Substitutions in a minibinder against a Sphingomonadaceae DUF6626 family protein

The target is a DUF6626 family protein from Sphingomonadaceae.

Target sequence: MIVDDIYTFFRAVGATSSHAQFSVQHMGHSRRYYDYLRCSRAQPNVRAVLRLALTLLDMALDSDLTPDQNRRASGLGKRAFAYVIRRCRPNHPSKR

Starting binder: NLIEELGKALLKLADAIEDGDGRKIEKYSREAASLLSKIIDADDDDDDDDAAEARELRRRIPRIGRRALARARQ

In silico complex, binder last:
Amino acid sequence: MIVDDIYTFFRAVGATSSHAQFSVQHMGHSRRYYDYLRCSRAQPNVRAVLRLALTLLDMALDSDLTPDQNRRASGLGKRAFAYVIRRCRPNHPSKR
Amino acid sequence: NLIEELGKALLKLADAIEDGDGRKIEKYSREAASLLSKIIDADDDDDDDDAAEARELRRRIPRIGRRALARARQ
């Protein structure tokens, strides 16, 4: 799940310290939202993923992070935007 | 779908930032901000927390574009 990879990265760079902080500060949801996503296997809200992706673009441009961290932030941001695109495409009439 | 188009514009912006392409950075940051303004204008619920979040995201996109442009010119 893309949100797990983003959370792990935010922990590694010190952007978050807990699931609750991540849910409220970076996803803009209730303090249990990230735990809910992990337990229920629900698809994350598109708007929340957009918010995370923009923060990742900020990190890609952040001179206080290392060049490796900048590259990882850019890659995660692109994956998050790809998720948004996939979630918003019309369903095709044929089943897969 | 305006949100799908927004996602596409932001992905292109991310690619442009990585490439240091100032013209594409300006183009796609402007396009993404315009799309988000259209999404906000279509929403009738002014007191919704989601609407407030979308307005914040609208402000963040041009700021990211300006930062990326400044870096690309260095």
């Amino acid at each position: 799940m893309i949100v797990d990879d983003i959370y792990t990265f935010f922990r590694a760079v010190g952007a978050t310290s807990s699931h609750a902080q991540f849910s409220v500060q970076h996803m803009g949801h209730s303090r249990r939202y990230y735990d809910y996503l992990r337990c229920s296997r629900a698809q994350p809200n598109v708007r929340a993923v957009l918010r995370l992706a923009l923060t990742l673009l900020d990190m890609a441009l952040d001179s206080d992070l290392t060049p490796d961290q900048n590259r990882r932030a850019s890659g995660l941001g692109k994956r998050a935007f790809a998720y948004v695109i996939r979630r918003c495409r019309p369903n095709h009439p044929s089943k897969r | 779908n305006l949100i799908e188009e927004l996602g596409k514009a932001l992905l292109k912006l991310a690619d442009a930032i990585e490439d240091g392409d100032g013209r594409k950075i300006e183009k796609y940051s402007r396009e993404a901000a315009s799309l988000l303004s259209k999404i906000i204008d279509a929403d009738d619920d002014d007191d919704d927390d989601d609407a407030a979040e979308a307005r914040e995201l609208r402000r963040r996109i041009p700021r990211i574009g300006r930062r990326a442009l400044a870096r690309a010119r260095q």

All structures and binding effects here are computed, and only experiments could confirm them.

The first variant, K8→I, leaves predicted binding about the same as in the starting design, which remains the reference. In the binder's first helix, K8 lies against the target's I85, with its positive charge near the target's R89. Isoleucine keeps the I85 contact and removes the like charge, so that repulsion probably costs little.

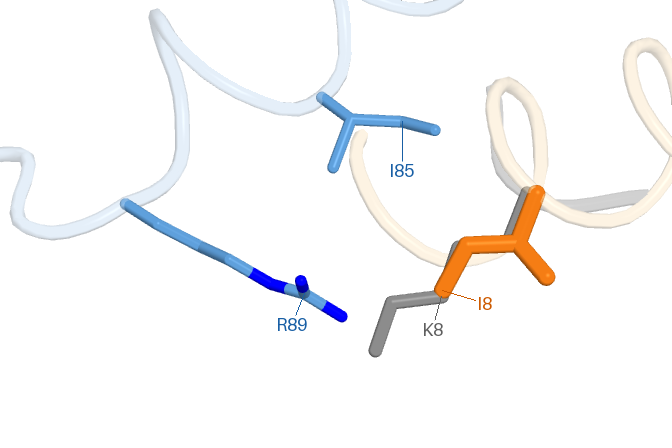
K8→I beside target I85 and R89, with the old side chain in gray, the new one in orange and target residues in blue. Only one of the repeated predictions is pictured each time, with dashes for its possible hydrogen bonds; only those that persist from model to model count as bonds in the text.

A14→I is predicted to diminish binding sharply. Alanine, also in the first helix, sits against the target's K78 and F81, and isoleucine additionally reaches the target's L57 and G77. More contact need not mean a better fit: a branched side chain in a space suited to a methyl group may push the helix out of place. Consistent with that, binder K8 loses touch with target I85.

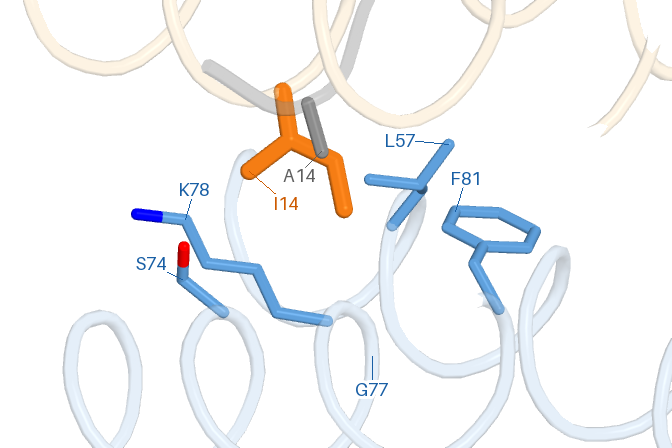
A14→I among target L57, S74, G77, K78 and F81.

Predicted binding also falls steeply with N1→S + E4→L + L57→V + R67→V. Position 1 only grazes the target's C88 either way. Leucine at 4 gains contact with target I85 but gives up a salt bridge to R89. In the third helix, valine at 57 still touches target L54 but no longer reaches R51. Valine at 67 stays against target L61 while losing arginine's salt bridge to D58 and hydrogen bond to the L61 backbone. Any of these losses could contribute.

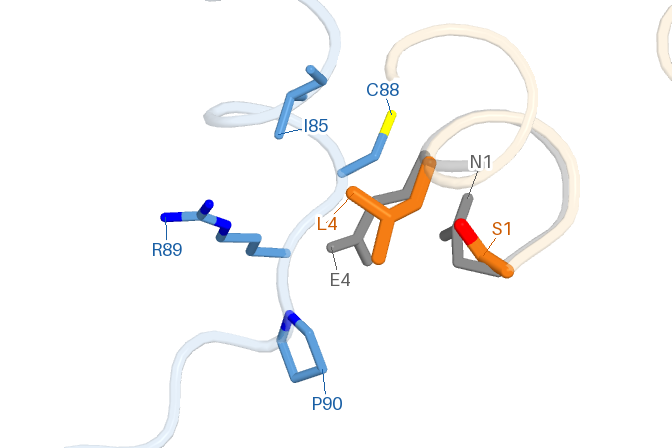
E4→L and N1→S near target I85, C88, R89 and P90.

E4→I + L11→N + L57→I + R71→L is expected to diminish binding greatly as well. The salt bridge from position 4 to target R89 goes, as does the hydrogen bond from 71 to the target's A60 backbone, while isoleucine at 57 keeps leucine's partners. Asparagine at 11 loses contact with target K78 and puts a polar amide against the F81 ring. That is a plausible liability, though this variant cannot isolate it.

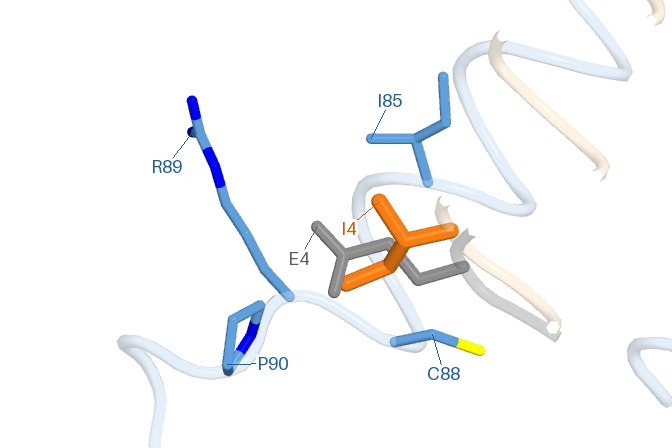
E4→I near target I85, C88, R89 and P90.

On its own, R60→Y is predicted to diminish binding severely. This third-helix arginine rests against the target's L54, hydrogen bonds to its backbone and to T55, and forms a salt bridge with D58. Tyrosine touches the same residues but makes none of those polar bonds, and binder residues 57, 64 and 67 lose contacts too. The site appears to need arginine's charge and hydrogen bond donors, beyond simply being filled.

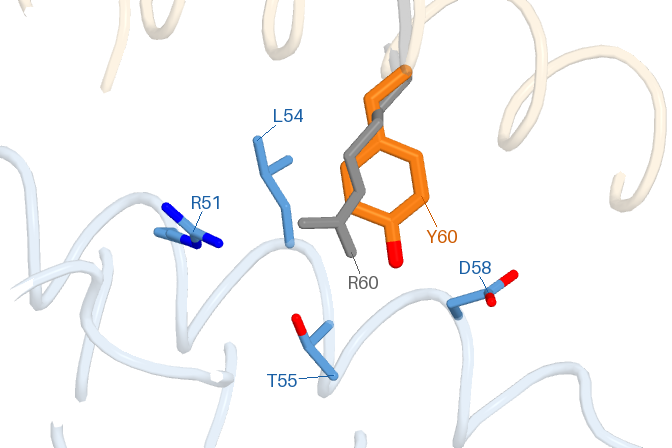
R60→Y with target R51, L54, T55 and D58.

I3→F + E18→D + D48→H + E53→D is predicted to boost binding, and this variant becomes the reference. Isoleucine at 3 touches only the target's C88, whereas phenylalanine also reaches V46, R47 and L50, covering a largely nonpolar patch. Aspartate at 18 keeps the salt bridge to target K78 and adds a hydrogen bond to S74. Position 48 has no lasting target contact before or after. The shorter acid at 53 loses its salt bridge to target R51, while binder D50 trades a backbone hydrogen bond for a salt bridge with target R47. The new ring is an appealing explanation, but the gain belongs to the set, and all four substitutions carry forward.

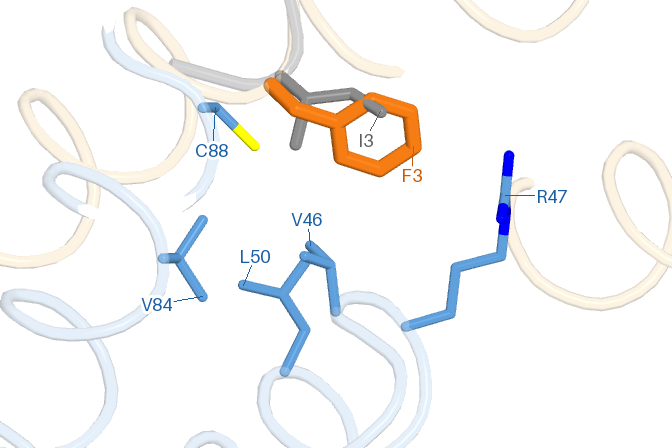
I3→F with target V46, R47, L50, V84 and C88.

With N1→Q, predicted binding is essentially unchanged, so the reference stands. Asparagine at the binder's tip touches the target's C88 in this model, and glutamine only brushes it. This peripheral contact seems to matter little.

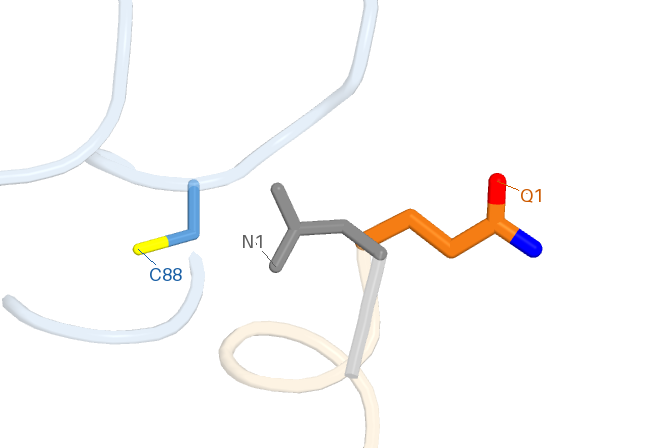
N1→Q next to target C88.

E4→F + K8→Y + D50→E + R71→Y is predicted to diminish binding. Phenylalanine at 4 extends to the target's P90 but cannot form the salt bridge with R89, and tyrosine at 8 keeps the I85 contact. Glutamate at 50 retains the salt bridge to target R47 without nestling against it as aspartate does. Tyrosine at 71 stays on target L61 but loses the hydrogen bond to A60. The added rings evidently do not offset what is lost, though no single cause stands out.

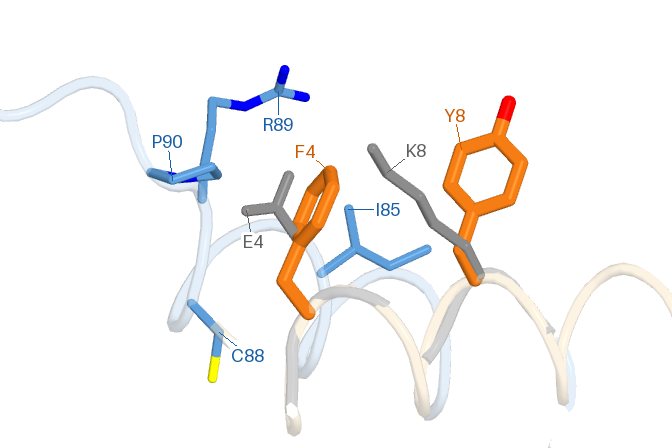
E4→F and K8→Y near target I85, C88, R89 and P90.

For A14→E, the prediction is a large loss of binding. Glutamate keeps alanine's contacts with target K78 and F81, reaches L57, and hydrogen bonds to S74 and the K78 backbone. Meanwhile, binder I17 comes away from target L61. Partly burying a charge may be costly, but isoleucine fares badly here too, so crowding is the simpler shared explanation.

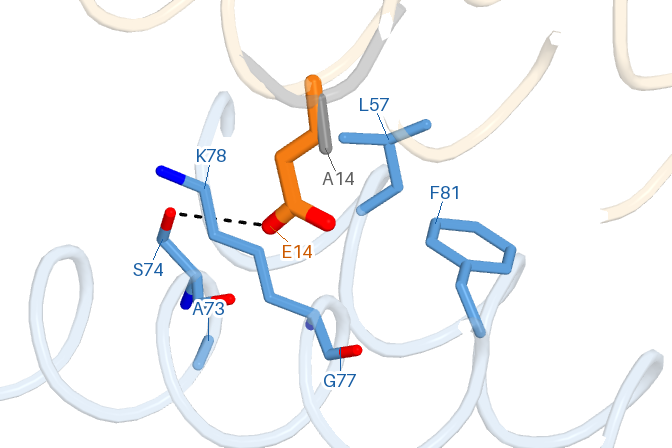
A14→E among target L57, S74, G77, K78 and F81.

A68→D is expected to diminish binding drastically. Alanine in the third helix lies against the target's L61, which binder I17, R67 and R71 also surround. With aspartate, the binder cannot be placed reliably on the target, so there are no new contacts to interpret. Forcing a carboxylate against a covered leucine is probably unfavorable.

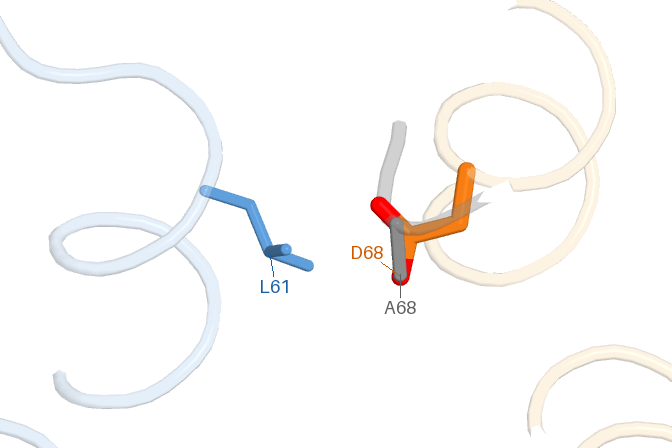
A68→D beside target L61.

L57→F is predicted to boost binding and gives a new reference. The binder's leucine touches target R51 and L54, and phenylalanine keeps both while reaching L50. Nearby, binder D53 gains close contact and a salt bridge with target R47. Since this is a lone substitution, the gain can be assigned to it, most likely because the larger ring better covers the target's leucines.

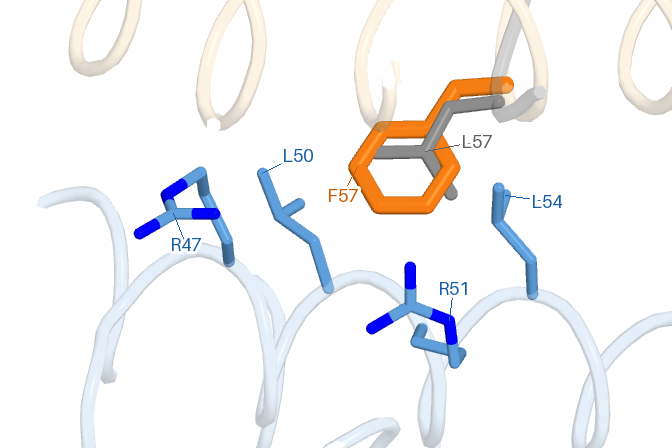
L57→F with target R47, L50, R51 and L54.

E4→Y + K8→I + L10→S + R71→K makes little difference to predicted binding and is not kept. Tyrosine at 4 exchanges the salt bridge with target R89 for added contact with I85 and P90, while isoleucine at 8 again removes the like charge. Serine at 10 still touches target F81 but no longer L54. Lysine at 71 hydrogen bonds to the target backbone at L61 instead of A60. Each may be tolerated, or gains and losses may cancel.

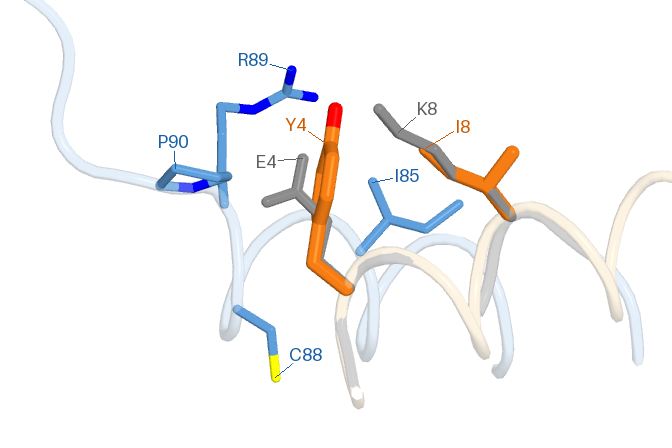
E4→Y and K8→I near target I85, C88, R89 and P90.

A steep drop in binding is predicted for L10→K + D53→H + F57→L + I64→L, and no dependable bound structure emerges. In the reference, binder L10 touches target L54 and F81, D53 pairs with R47 and R51, F57 covers L50, R51 and L54, and I64 meets target L54, L57 and D58. The variant puts a charge at a nonpolar site, removes an acid facing arginines, undoes the favorable ring and reshapes a central side chain. Their shares cannot be separated.

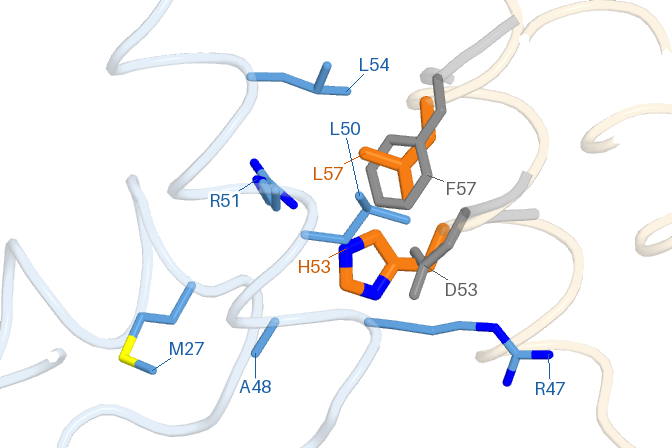
F57→L and D53→H near target R47, L50, R51 and L54.

N1→S has no appreciable effect on predicted binding. Where asparagine skims the target's C88, serine hydrogen bonds to its backbone. A bond at an exposed chain end competes with water, which may be why it earns so little.

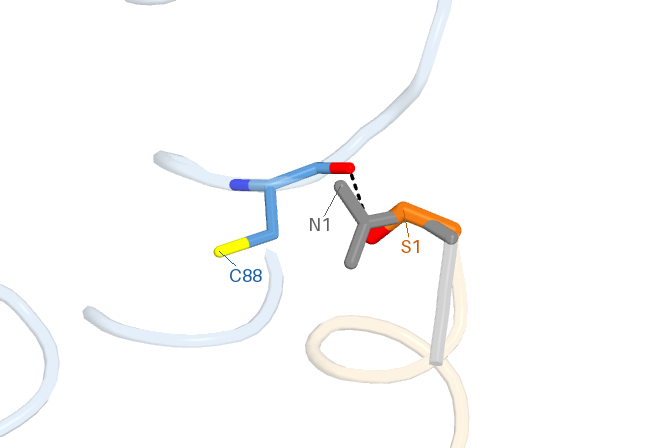
N1→S next to target C88.

Predicted binding also holds steady with E4→N. Asparagine loses the salt bridge to target R89, keeps the C88 contact and hydrogen bonds to the I85 backbone. The salt bridge therefore looks replaceable, which cautions against blaming its loss alone for the earlier declines in combined variants.

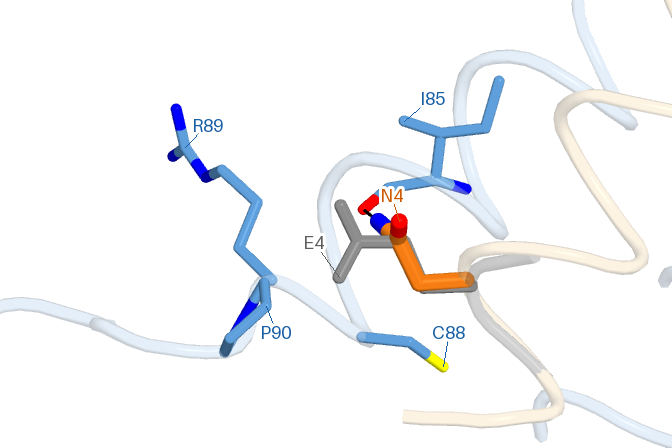
E4→N near target I85, C88, R89 and P90.

Reversing a charge with E5→R neither boosts nor diminishes predicted binding. Neither side chain makes persistent contact with the target, so this first-helix position seems to lie outside the interface. The reference is still the L57→F variant.

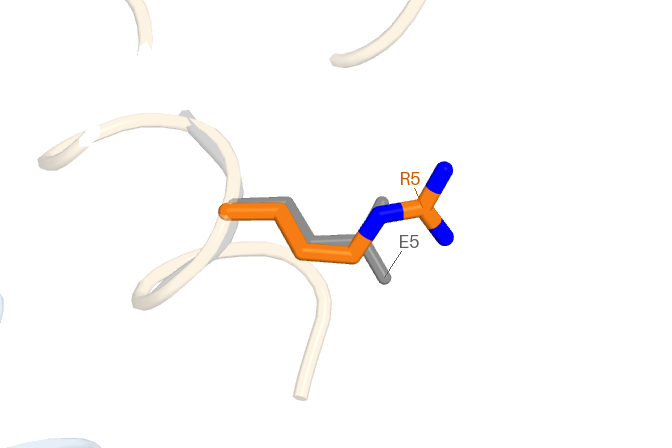
E5→R, with no target residue close enough to be shown.

F57→I is predicted to diminish binding. Isoleucine retains target R51 and L54 but falls short of L50, and binder D53 loses its salt bridge to target R47. This mirrors the gain from L57→F and suggests that the ring's reach matters, beyond hydrophobicity alone.

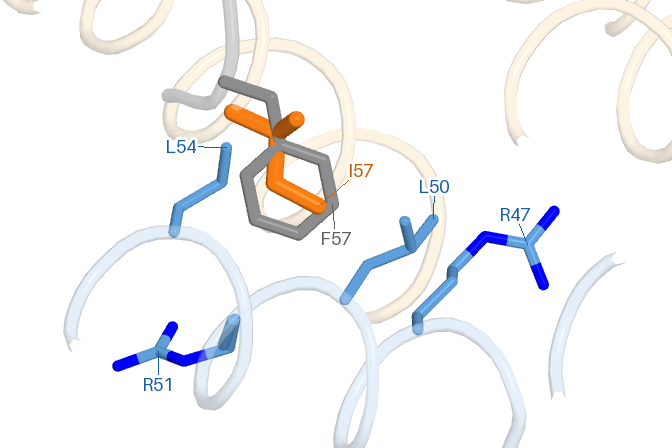
F57→I with target R47, L50, R51 and L54.

A14→K + D53→P + R60→N + I61→V is expected to diminish binding heavily, and the complex cannot be modelled with confidence. Lysine brings bulk and positive charge to the tight site by target K78. Proline removes the acid facing target R47 and R51 and may distort the third helix. Asparagine cannot reproduce R60's salt bridge to target D58, and valine shortens a side chain resting on target L54. Positions 14 and 60 have each proved sensitive alone, but the cause here is not isolated.

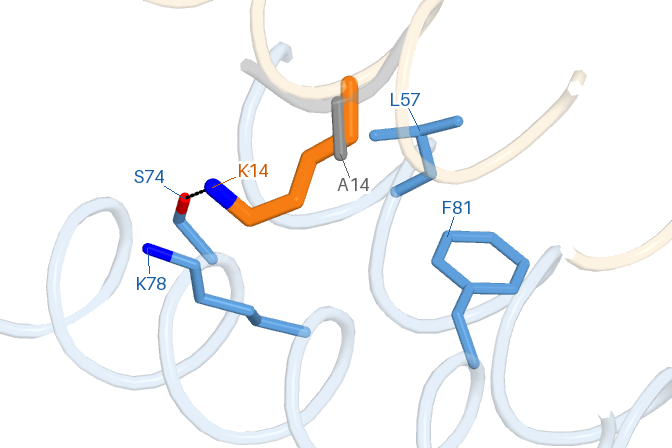
A14→K among target L57, S74, K78 and F81.

The best design overall carries I3→F + E18→D + D48→H + E53→D + L57→F. It is predicted to bind better than the starting design, with a confidently modelled interface.

Final binder: NLFEELGKALLKLADAIDDGDGRKIEKYSREAASLLSKIIDADDDDDHDDAADAREFRRRIPRIGRRALARARQ

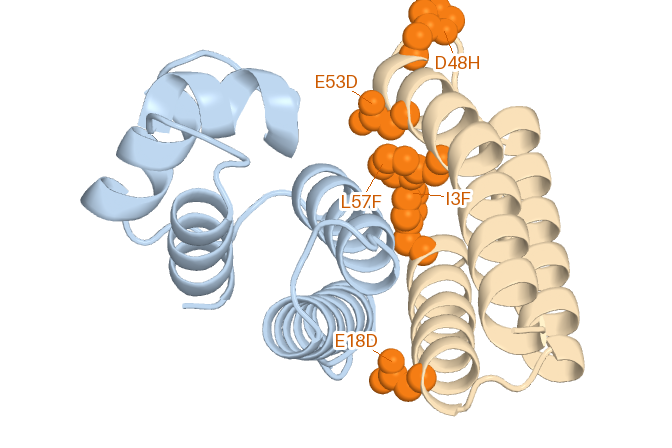
The final complex, with the target in pale blue, the binder in pale orange and the side chains that differ from the start as orange spheres.

For this target, the predictions favor a nonpolar surface on the binder's first and third helices, bordered by matching charges. Phenylalanine at 57 is the best-supported gain, covering target L50, R51 and L54. Phenylalanine at 3 covers target V46, R47 and L50, though it is only tested in combination. Binder L10, L11, I17, I61 and I64 complete the surface against target L54, L57, L61 and F81, but are not varied individually. Positions 14 and 68 are best left as alanine.

Around that surface, the models favor arginine at 60 for target T55 and D58, with R67 also pairing with D58 and R71 bonding to the backbone. Binder D15 and D18 meet target K78, while D50, D53 and E56 meet the target's R47 and R51. Positions 1, 4, 5 and 8 look tolerant of the single substitutions tried. The changes to avoid are bulk at 14, an acid at 68, a smaller aliphatic side chain at 57, and trading the polar bonds of R60 for an aromatic ring.